The target was the delta subunit of retinal rod rhodopsin-sensitive cGMP 3',5'-cyclic phosphodiesterase.

Target sequence: KKKHCLRGLDLNWMNLRDAETGKILWQGTEDLSVPGVEHEARVPKKILKCKAVSRELNFSSAEQMEKFRLEQKVYFKGQCLEEWFFEFGFVIPNSTNTWQSLIEAAPESQMMPASVLTGNVIIETKFFDDDLLVSTSRVRLFYV

Starting minibinder: EEEEKRYLIIFYRYDEEEGTYYFKAYVIEIKNGKARIIQIIESKLNVKDAIELFEKNGYELEVEEEEENLIIFKIV

The predicted pose of the binder on its target:
């Protein structure tokens, strides 16, 4: 794995769970923070019916981060439908961390059928240490 | 109406196989009577150094319980 992110950030794995049942909906070990490529993720259609999704993100950082945080935009055919903000905070250098975030569904994203959304949704994530942009990545979603 | 409370629970030990210190810490959020693990932090640091780093970086910690290989802090 090439080092493409400042601070030596590596995303090791991620789980998405139905927040009500705890059931795993999606798992991945691809480092989705790597910039310069369009990542792909195939998620089950039923995720669209979840009121909330629990995301567990495991990451390591070689360097200390003062305020690790994400800015995420959900695009449908280039139009931003949602923007979300998540803050982890202080990161110990050379640590491995699991970060649980609750993602509550926006009504508009729940209203479109999977057949319309699949292949047309891009999640753009900007990884920050405070105001320093660590990486920008893009993930295209397919609902299966 | 309940306050939001956070705890830092640190399990620590000396790893005999690697000859190194190790800790695993959990940040627990209690809100509206429900508990949630919001962070899990692991590193090869002894617990004293880990606590110093947490405190230097904005954690205000109050010891609630201390046992062998376990410390529970309330985050104030």
């Amino acid at each position: 794995k090439k080092k493409h992110c400042l601070r030596g950030l590596d995303l090791n794995w991620m789980n998405l769970r139905d927040a009500e049942t705890g059931k795993i909906l999606w798992q991945g070990t691809e480092d989705l923070s790597v910039p310069g490529v369009e990542h792909e993720a195939r998620v089950p259609k039923k995720i669209l019916k979840c009121k909330a999704v629990s995301r567990e993100l495991n990451f390591s950082s070689a360097e200390q981060m003062e305020k690790f945080r994400l800015e995420q935009k959900v695009y449908f055919k280039g139009q931003c439908l949602e923007e979300w903000f998540f803050e982890f905070g202080f990161v110990i250098p050379n640590s491995t961390n699991t970060w649980q975030s609750l993602i509550e569904a926006a009504p508009e994203s729940q209203m479109m059928p999977a057949s319309v959304l699949t292949g047309n949704v891009i999640i753009e994530t900007k990884f920050f240490d405070d105001d320093l942009l660590v990486s920008t990545s893009r993930v295209r979603l397919f609902y299966v | 109406e309940e306050e939001e409370k956070r705890y830092l629970i640190i399990f620590y030990r000396y790893d005999e196989e690697e000859g190194t210190y190790y800790f695993k810490a959990y940040v627990i959020e209690i809100k509206n009577g429900k508990a949630r693990i919001i962070q899990i932090i692991e590193s090869k640091l002894n617990v004293k150094d880990a606590i110093e780093l947490f405190e230097k970086n904005g954690y205000e910690l109050e010891v609630e319980e201390e046992e062998e290989n376990l410390i529970i802090f309330k985050i104030v």

All structures, and every verdict on whether a change strengthened, weakened or maintained binding, came from computation rather than measurement.

The mutant I41E+F54Y was predicted to bind far more weakly than the starting design, and no reliable pose emerged. Binder strand residue Ile41 had grazed the target's Ile92, Thr96 and Asn97, while helix residue Phe54 had rested against that same Ile92. Burying a carboxylate between the partners may have been costly, though the two replacements were not separated.

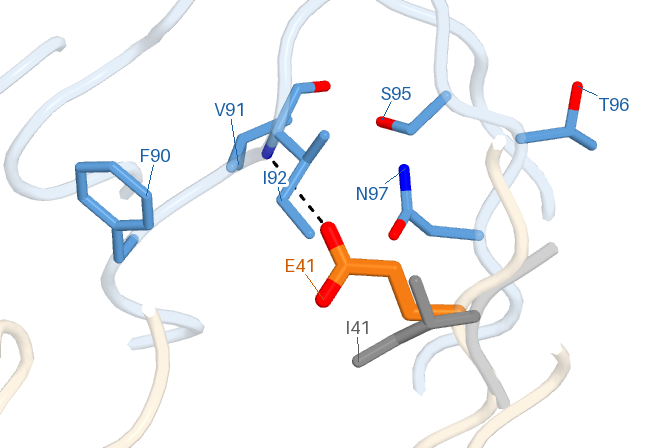
I41E near target Phe90, Ile92 and Ser95 to Asn97, with the old side chain gray, the new one orange and target residues blue. The close-ups each come from a single predicted structure, whose polar contacts are dashed; some don't hold up in repeat predictions, and the text doesn't count them.

L53T+F54M was expected to reduce affinity. In the binder's helix, Thr53 kept leucine's contact with target Phe90 and reached Ile92, and Asn57 gained contacts with target Gly89 and the Phe90 backbone. Met54, however, had no lasting partner, suggesting that a flexible chain covered Ile92 less well than a ring.

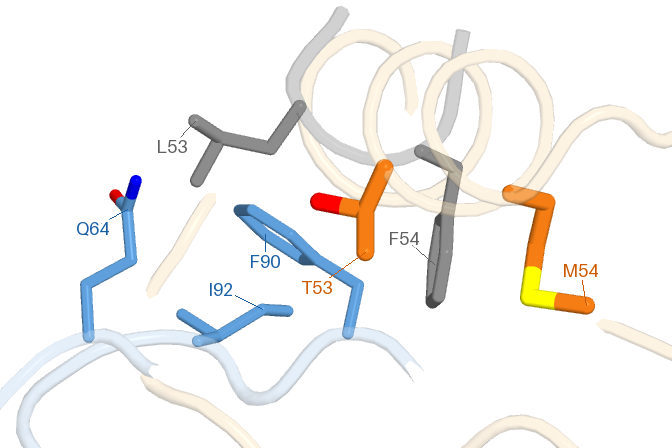
L53T and F54M with target Gln64, Phe90 and Ile92.

A large loss of affinity was predicted for I41P+L53K, which could not be placed with confidence. Proline lacks an amide hydrogen and fits poorly in a strand, while lysine put a charge where binder Leu53 had met target Phe90. Either could have contributed.

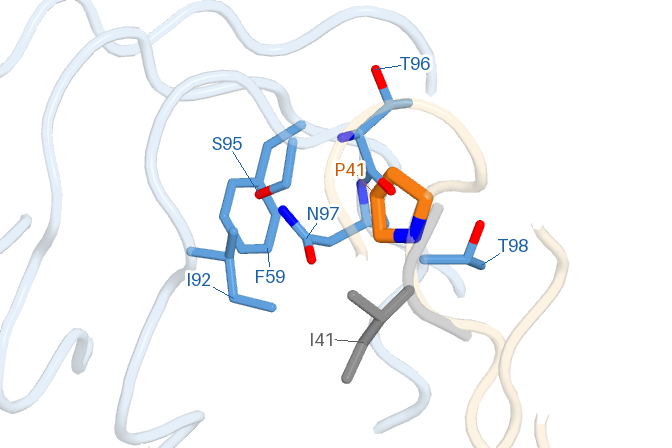
I41P, laid onto the earlier pose, near target Ile92 and Ser95 to Thr98.

Q39A+I40N was expected to hurt severely. Binder Gln39 had lain against target Phe88 and hydrogen-bonded to its backbone; alanine lost the bond and only brushed the residue. Asn40 preserved the main-chain pairing with target Thr98 but lost isoleucine's side-chain packing there. New contacts from binder Ile41 to target Asn97 and from binder Phe54 to target Phe90 apparently did not compensate.

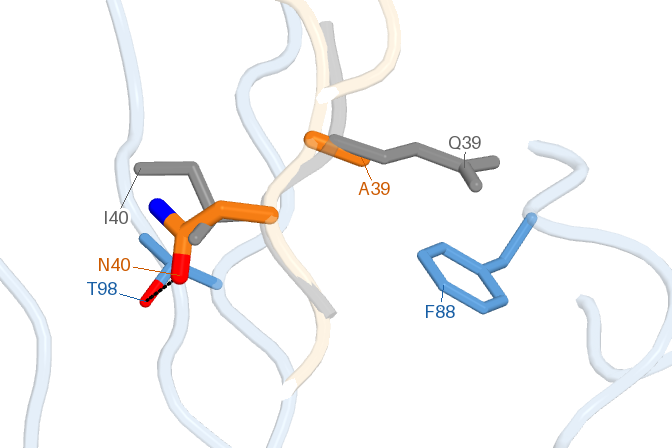
Q39A and I40N with target Phe88 and Thr98.

Q39R+F54Y was predicted to leave affinity essentially unchanged, so the starting design remained the current lead. Arg39, long and able to donate hydrogen bonds, reproduced glutamine's interactions with target Phe88 and also bonded to the Glu87 backbone. Tyr54 spanned target Phe90 and Ile92. Its tolerance here pointed to Glu41 as the likelier problem in the first mutant.

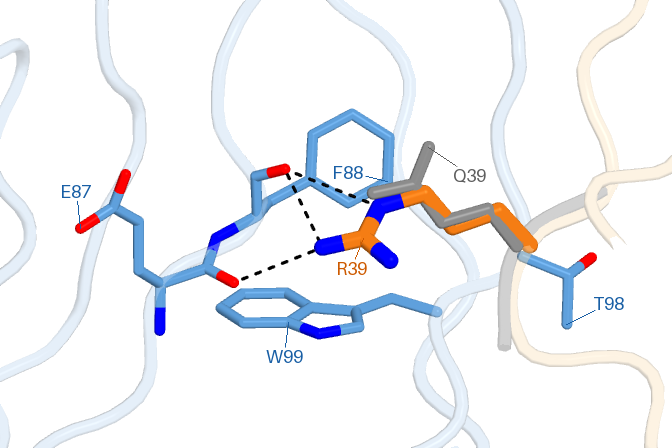
Q39R with target Glu87, Phe88, Thr98 and Trp99.

The model indicated that E42D+L53M would destabilize the complex. Asp42 retained the backbone pairing with target Thr96, and Met53 extended beyond target Phe90 to Ile92 and Pro93, but binder Ser43 lost touch with target Ser95. Aspartate's low preference for strands may have outweighed the broader helix contact.

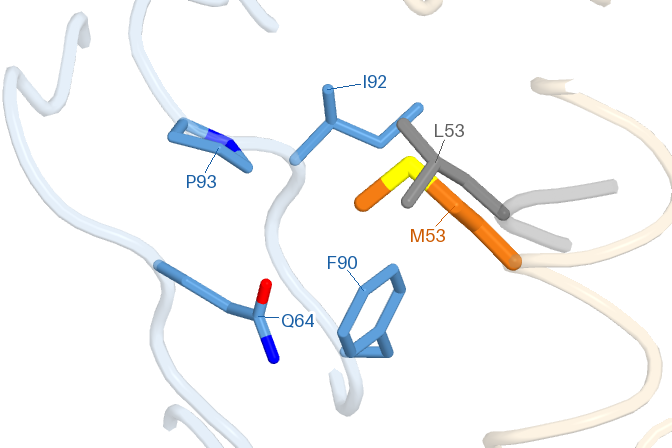
L53M with target Gln64, Phe90, Ile92 and Pro93.

Q39F+I40T was predicted to bind much more weakly. Phe39 lay against target Phe88 and Trp99 but could not make glutamine's hydrogen bond. Thr40 traded nonpolar packing for extra hydrogen bonds to target Thr98, and binder Glu42 and Ser43 gained contacts with target Thr96 and Pro93, respectively. These additions seemed a poor exchange for the original interactions.

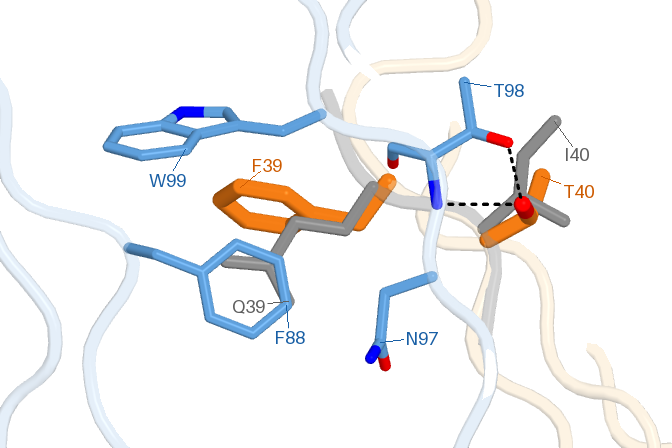
Q39F and I40T with target Phe88 and Asn97 to Trp99.

L45M+I71V was expected to enhance affinity and became the current lead. In a binder loop, Leu45 had only skimmed target Ile92, whereas the longer Met45 settled against it. Position 71 made no persistent target contact as either isoleucine or valine. Better coverage of Ile92 was the visible explanation, although an internal effect of Val71 remained possible.

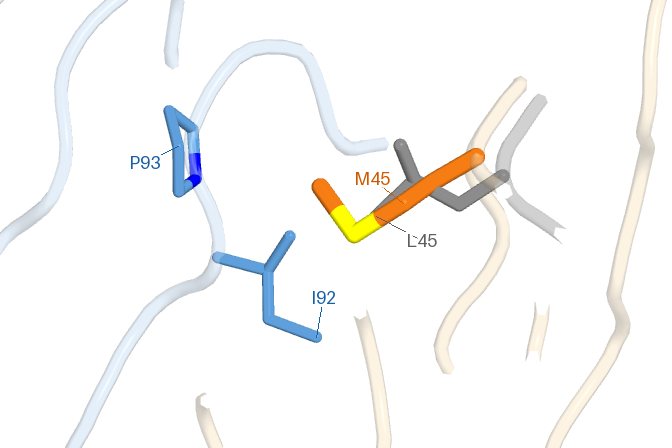
L45M with target Ile92 and Pro93.

Relative to this new lead, I41L+S43R was expected to reduce affinity sharply, and it gave no dependable pose. Binder Ser43 had fitted against target Ser95 and bonded to the Asn94 backbone, in a space perhaps too tight for arginine. Leucine also removed the strand-favoring β-branch at position 41.

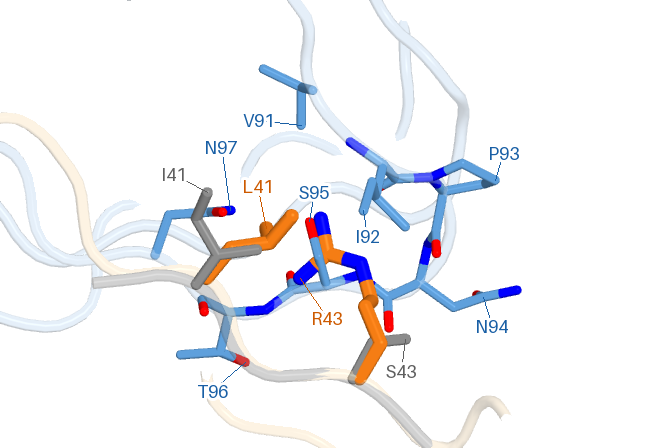
I41L and S43R, laid onto the earlier pose, near target Val91 to Asn97.

R36Y+S43E was likewise predicted to destabilize the complex greatly, leaving its geometry uncertain. The replacements removed binder Arg36, which had hydrogen-bonded to target Gln100, and again put a larger, charged residue in place of Ser43. Disturbing both ends of the paired strand may have been too much.

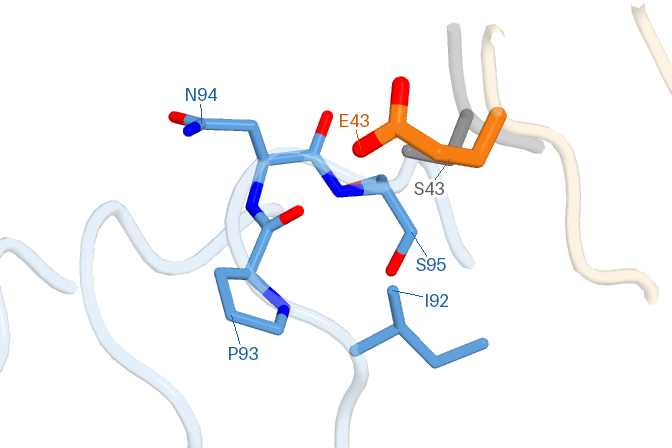
S43E near target Ile92 to Ser95.

Tighter binding was predicted for F54Y+Y59A, which took over as the current lead. Tyr54 covered target Phe90 as well as Ile92, while Ala59 gave up the binder loop's glancing contact with Phe90. Binder Met45 now reached target Pro93, although Ser43 lost its contacts with target Asn94 and Ser95. Since F54Y had brought no net gain alongside Q39R, the benefit may have depended on Ala59 or the earlier replacements.

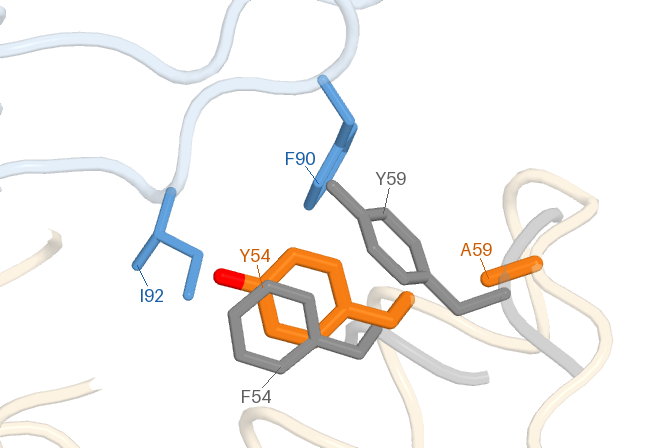
F54Y and Y59A with target Phe90 and Ile92.

Q39S+M45A was expected to hurt badly, and no trustworthy pose was found. Both side chains became shorter, probably too short to maintain the hold of binder Gln39 on target Phe88 or of binder Met45 on target Ile92 and Pro93.

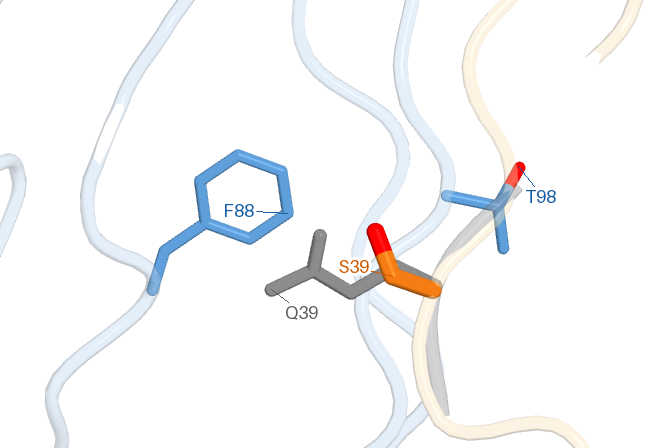
Q39S with target Phe88 and Thr98.

I38L+Y54K was predicted to bind more weakly. Leu38 kept the main-chain pairing with target Gln100, but Lys54 lost target Ile92 and scarcely reached Phe90. As with methionine, a flexible chain appeared to be an inadequate substitute for the ring.

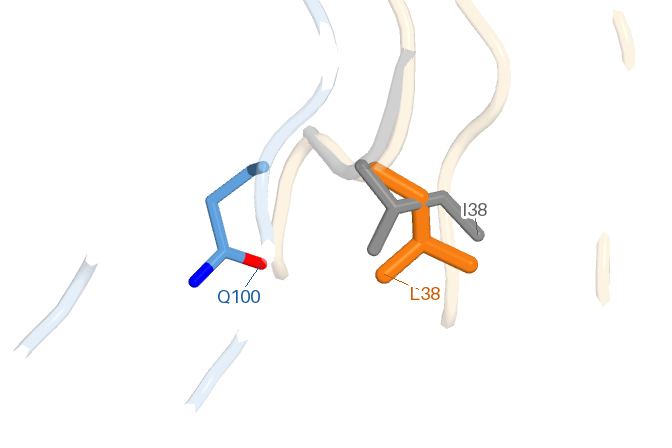
I38L with target Gln100.

Reduced affinity was also expected for I41V+L53K. Val41 made light contacts much like isoleucine's, and Lys53 stayed against target Phe90, reached Pro93 and hydrogen-bonded to target Gln64. These contacts did not account for the decline. The milder result than with I41P+L53K did suggest that proline had been especially disruptive.

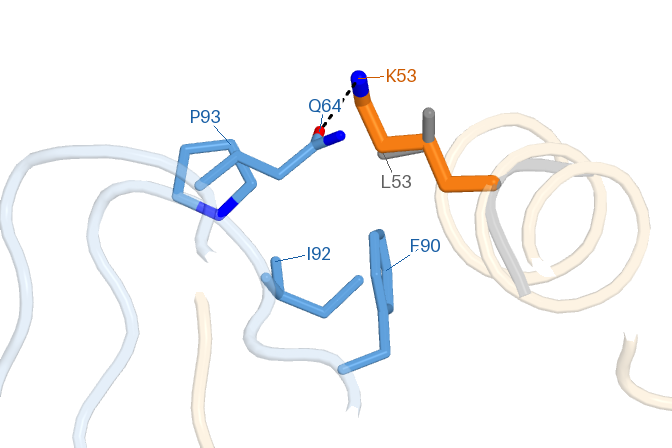
L53K with target Gln64, Phe90, Ile92 and Pro93.

A50E+Y54F was predicted to destabilize the complex substantially. In the binder's helix, Glu50 pressed against target Ile92, which alanine had only grazed, while Phe54 lost target Phe90 and nearly lost Ile92. Binder Ser43 regained target Ser95. Because earlier leads had accommodated Phe54, a carboxylate crowding the hydrophobic patch was a plausible culprit.

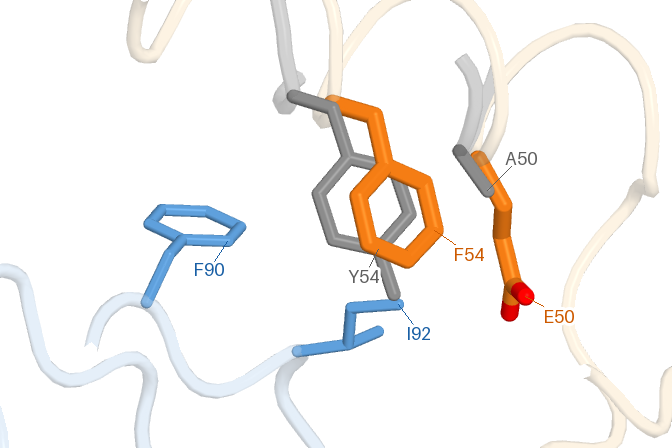
A50E and Y54F with target Phe90 and Ile92.

V47P+E64L was expected to help and became the current lead. Neither binder position touched the target consistently before or after, so contacts offered no explanation. Proline near the start of the helix and leucine in a strand might have steadied the binder's own fold.

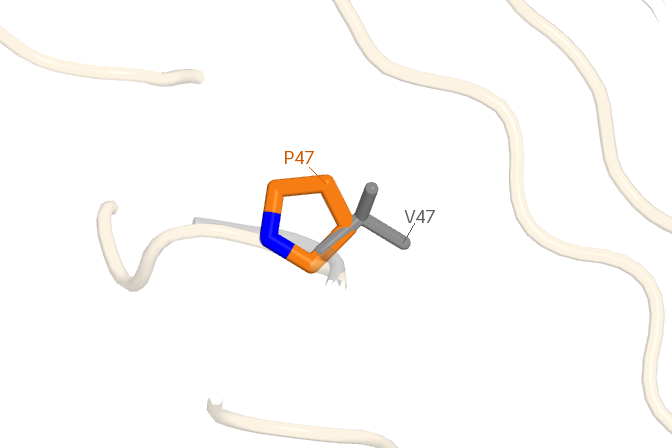
V47P, with no target residue close enough to be drawn.

Much weaker binding was predicted for Q39N+E42L. Asn39, a methylene shorter than glutamine, still touched target Phe88 but no longer bonded to its backbone. Leu42 preserved the pairing with target Thr96, while binder Arg36 lost its bond to target Gln100. The result again suggested that position 39 needed a donor with sufficient reach.

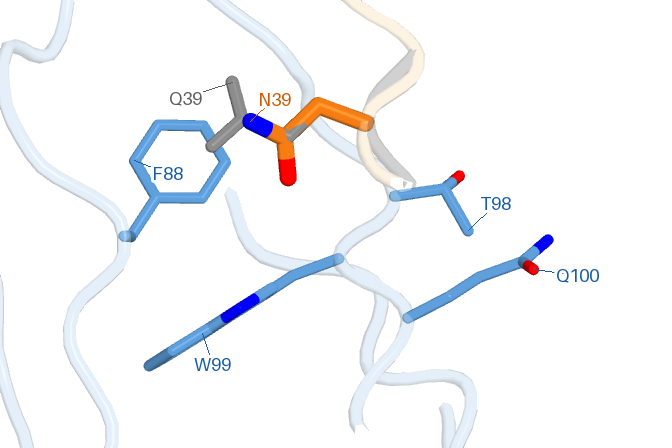
Q39N with target Phe88 and Thr98 to Gln100.

The best design overall carried L45M+V47P+F54Y+Y59A+E64L+I71V. It had a confidently modelled interface and was predicted to bind far more tightly than the starting design.

Final sequence: EEEEKRYLIIFYRYDEEEGTYYFKAYVIEIKNGKARIIQIIESKMNPKDAIELYEKNGAELEVLEEEENLVIFKIV

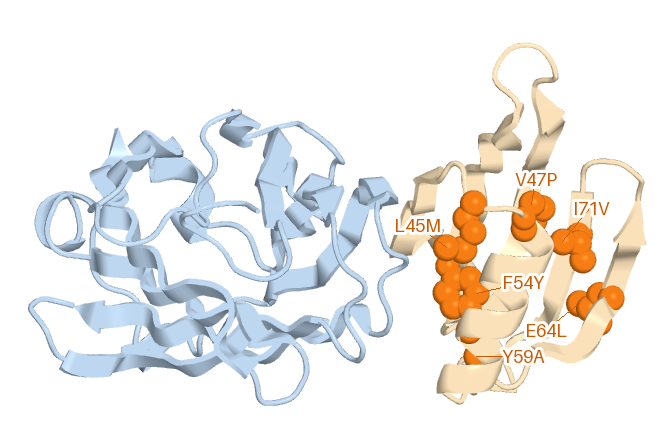
The final complex, with the target pale blue, the binder pale orange and side chains that differ from the start as orange spheres.

Taken together, the predictions favored a binder that paired with the target's strand and covered the neighboring hydrophobic loop. Binder Ile38, Ile40 and Glu42 made backbone bonds to target Gln100, Thr98 and Thr96, with Ile40 also packing against Thr98 and Arg36 bonding to Gln100. Position 39 appeared to need a long hydrogen-bond donor for the target's Phe88 backbone, either glutamine or arginine. Isoleucine was preferred at position 41 and the small serine at 43.

Over target Phe90, Ile92 and Pro93, the favored binder residues were largely nonpolar or aromatic: Phe23, Met45, Leu53 and Tyr54, flanked by a small Ala50 and by Asn57. The predictions argued against short or nonpolar residues at 39, polar replacements at 40, proline in the paired strand, and charges at 41, 43, 50, 53 or 54. Because replacements were made in pairs, these preferences remained inferences, and added contacts alone were no assurance of better predicted binding.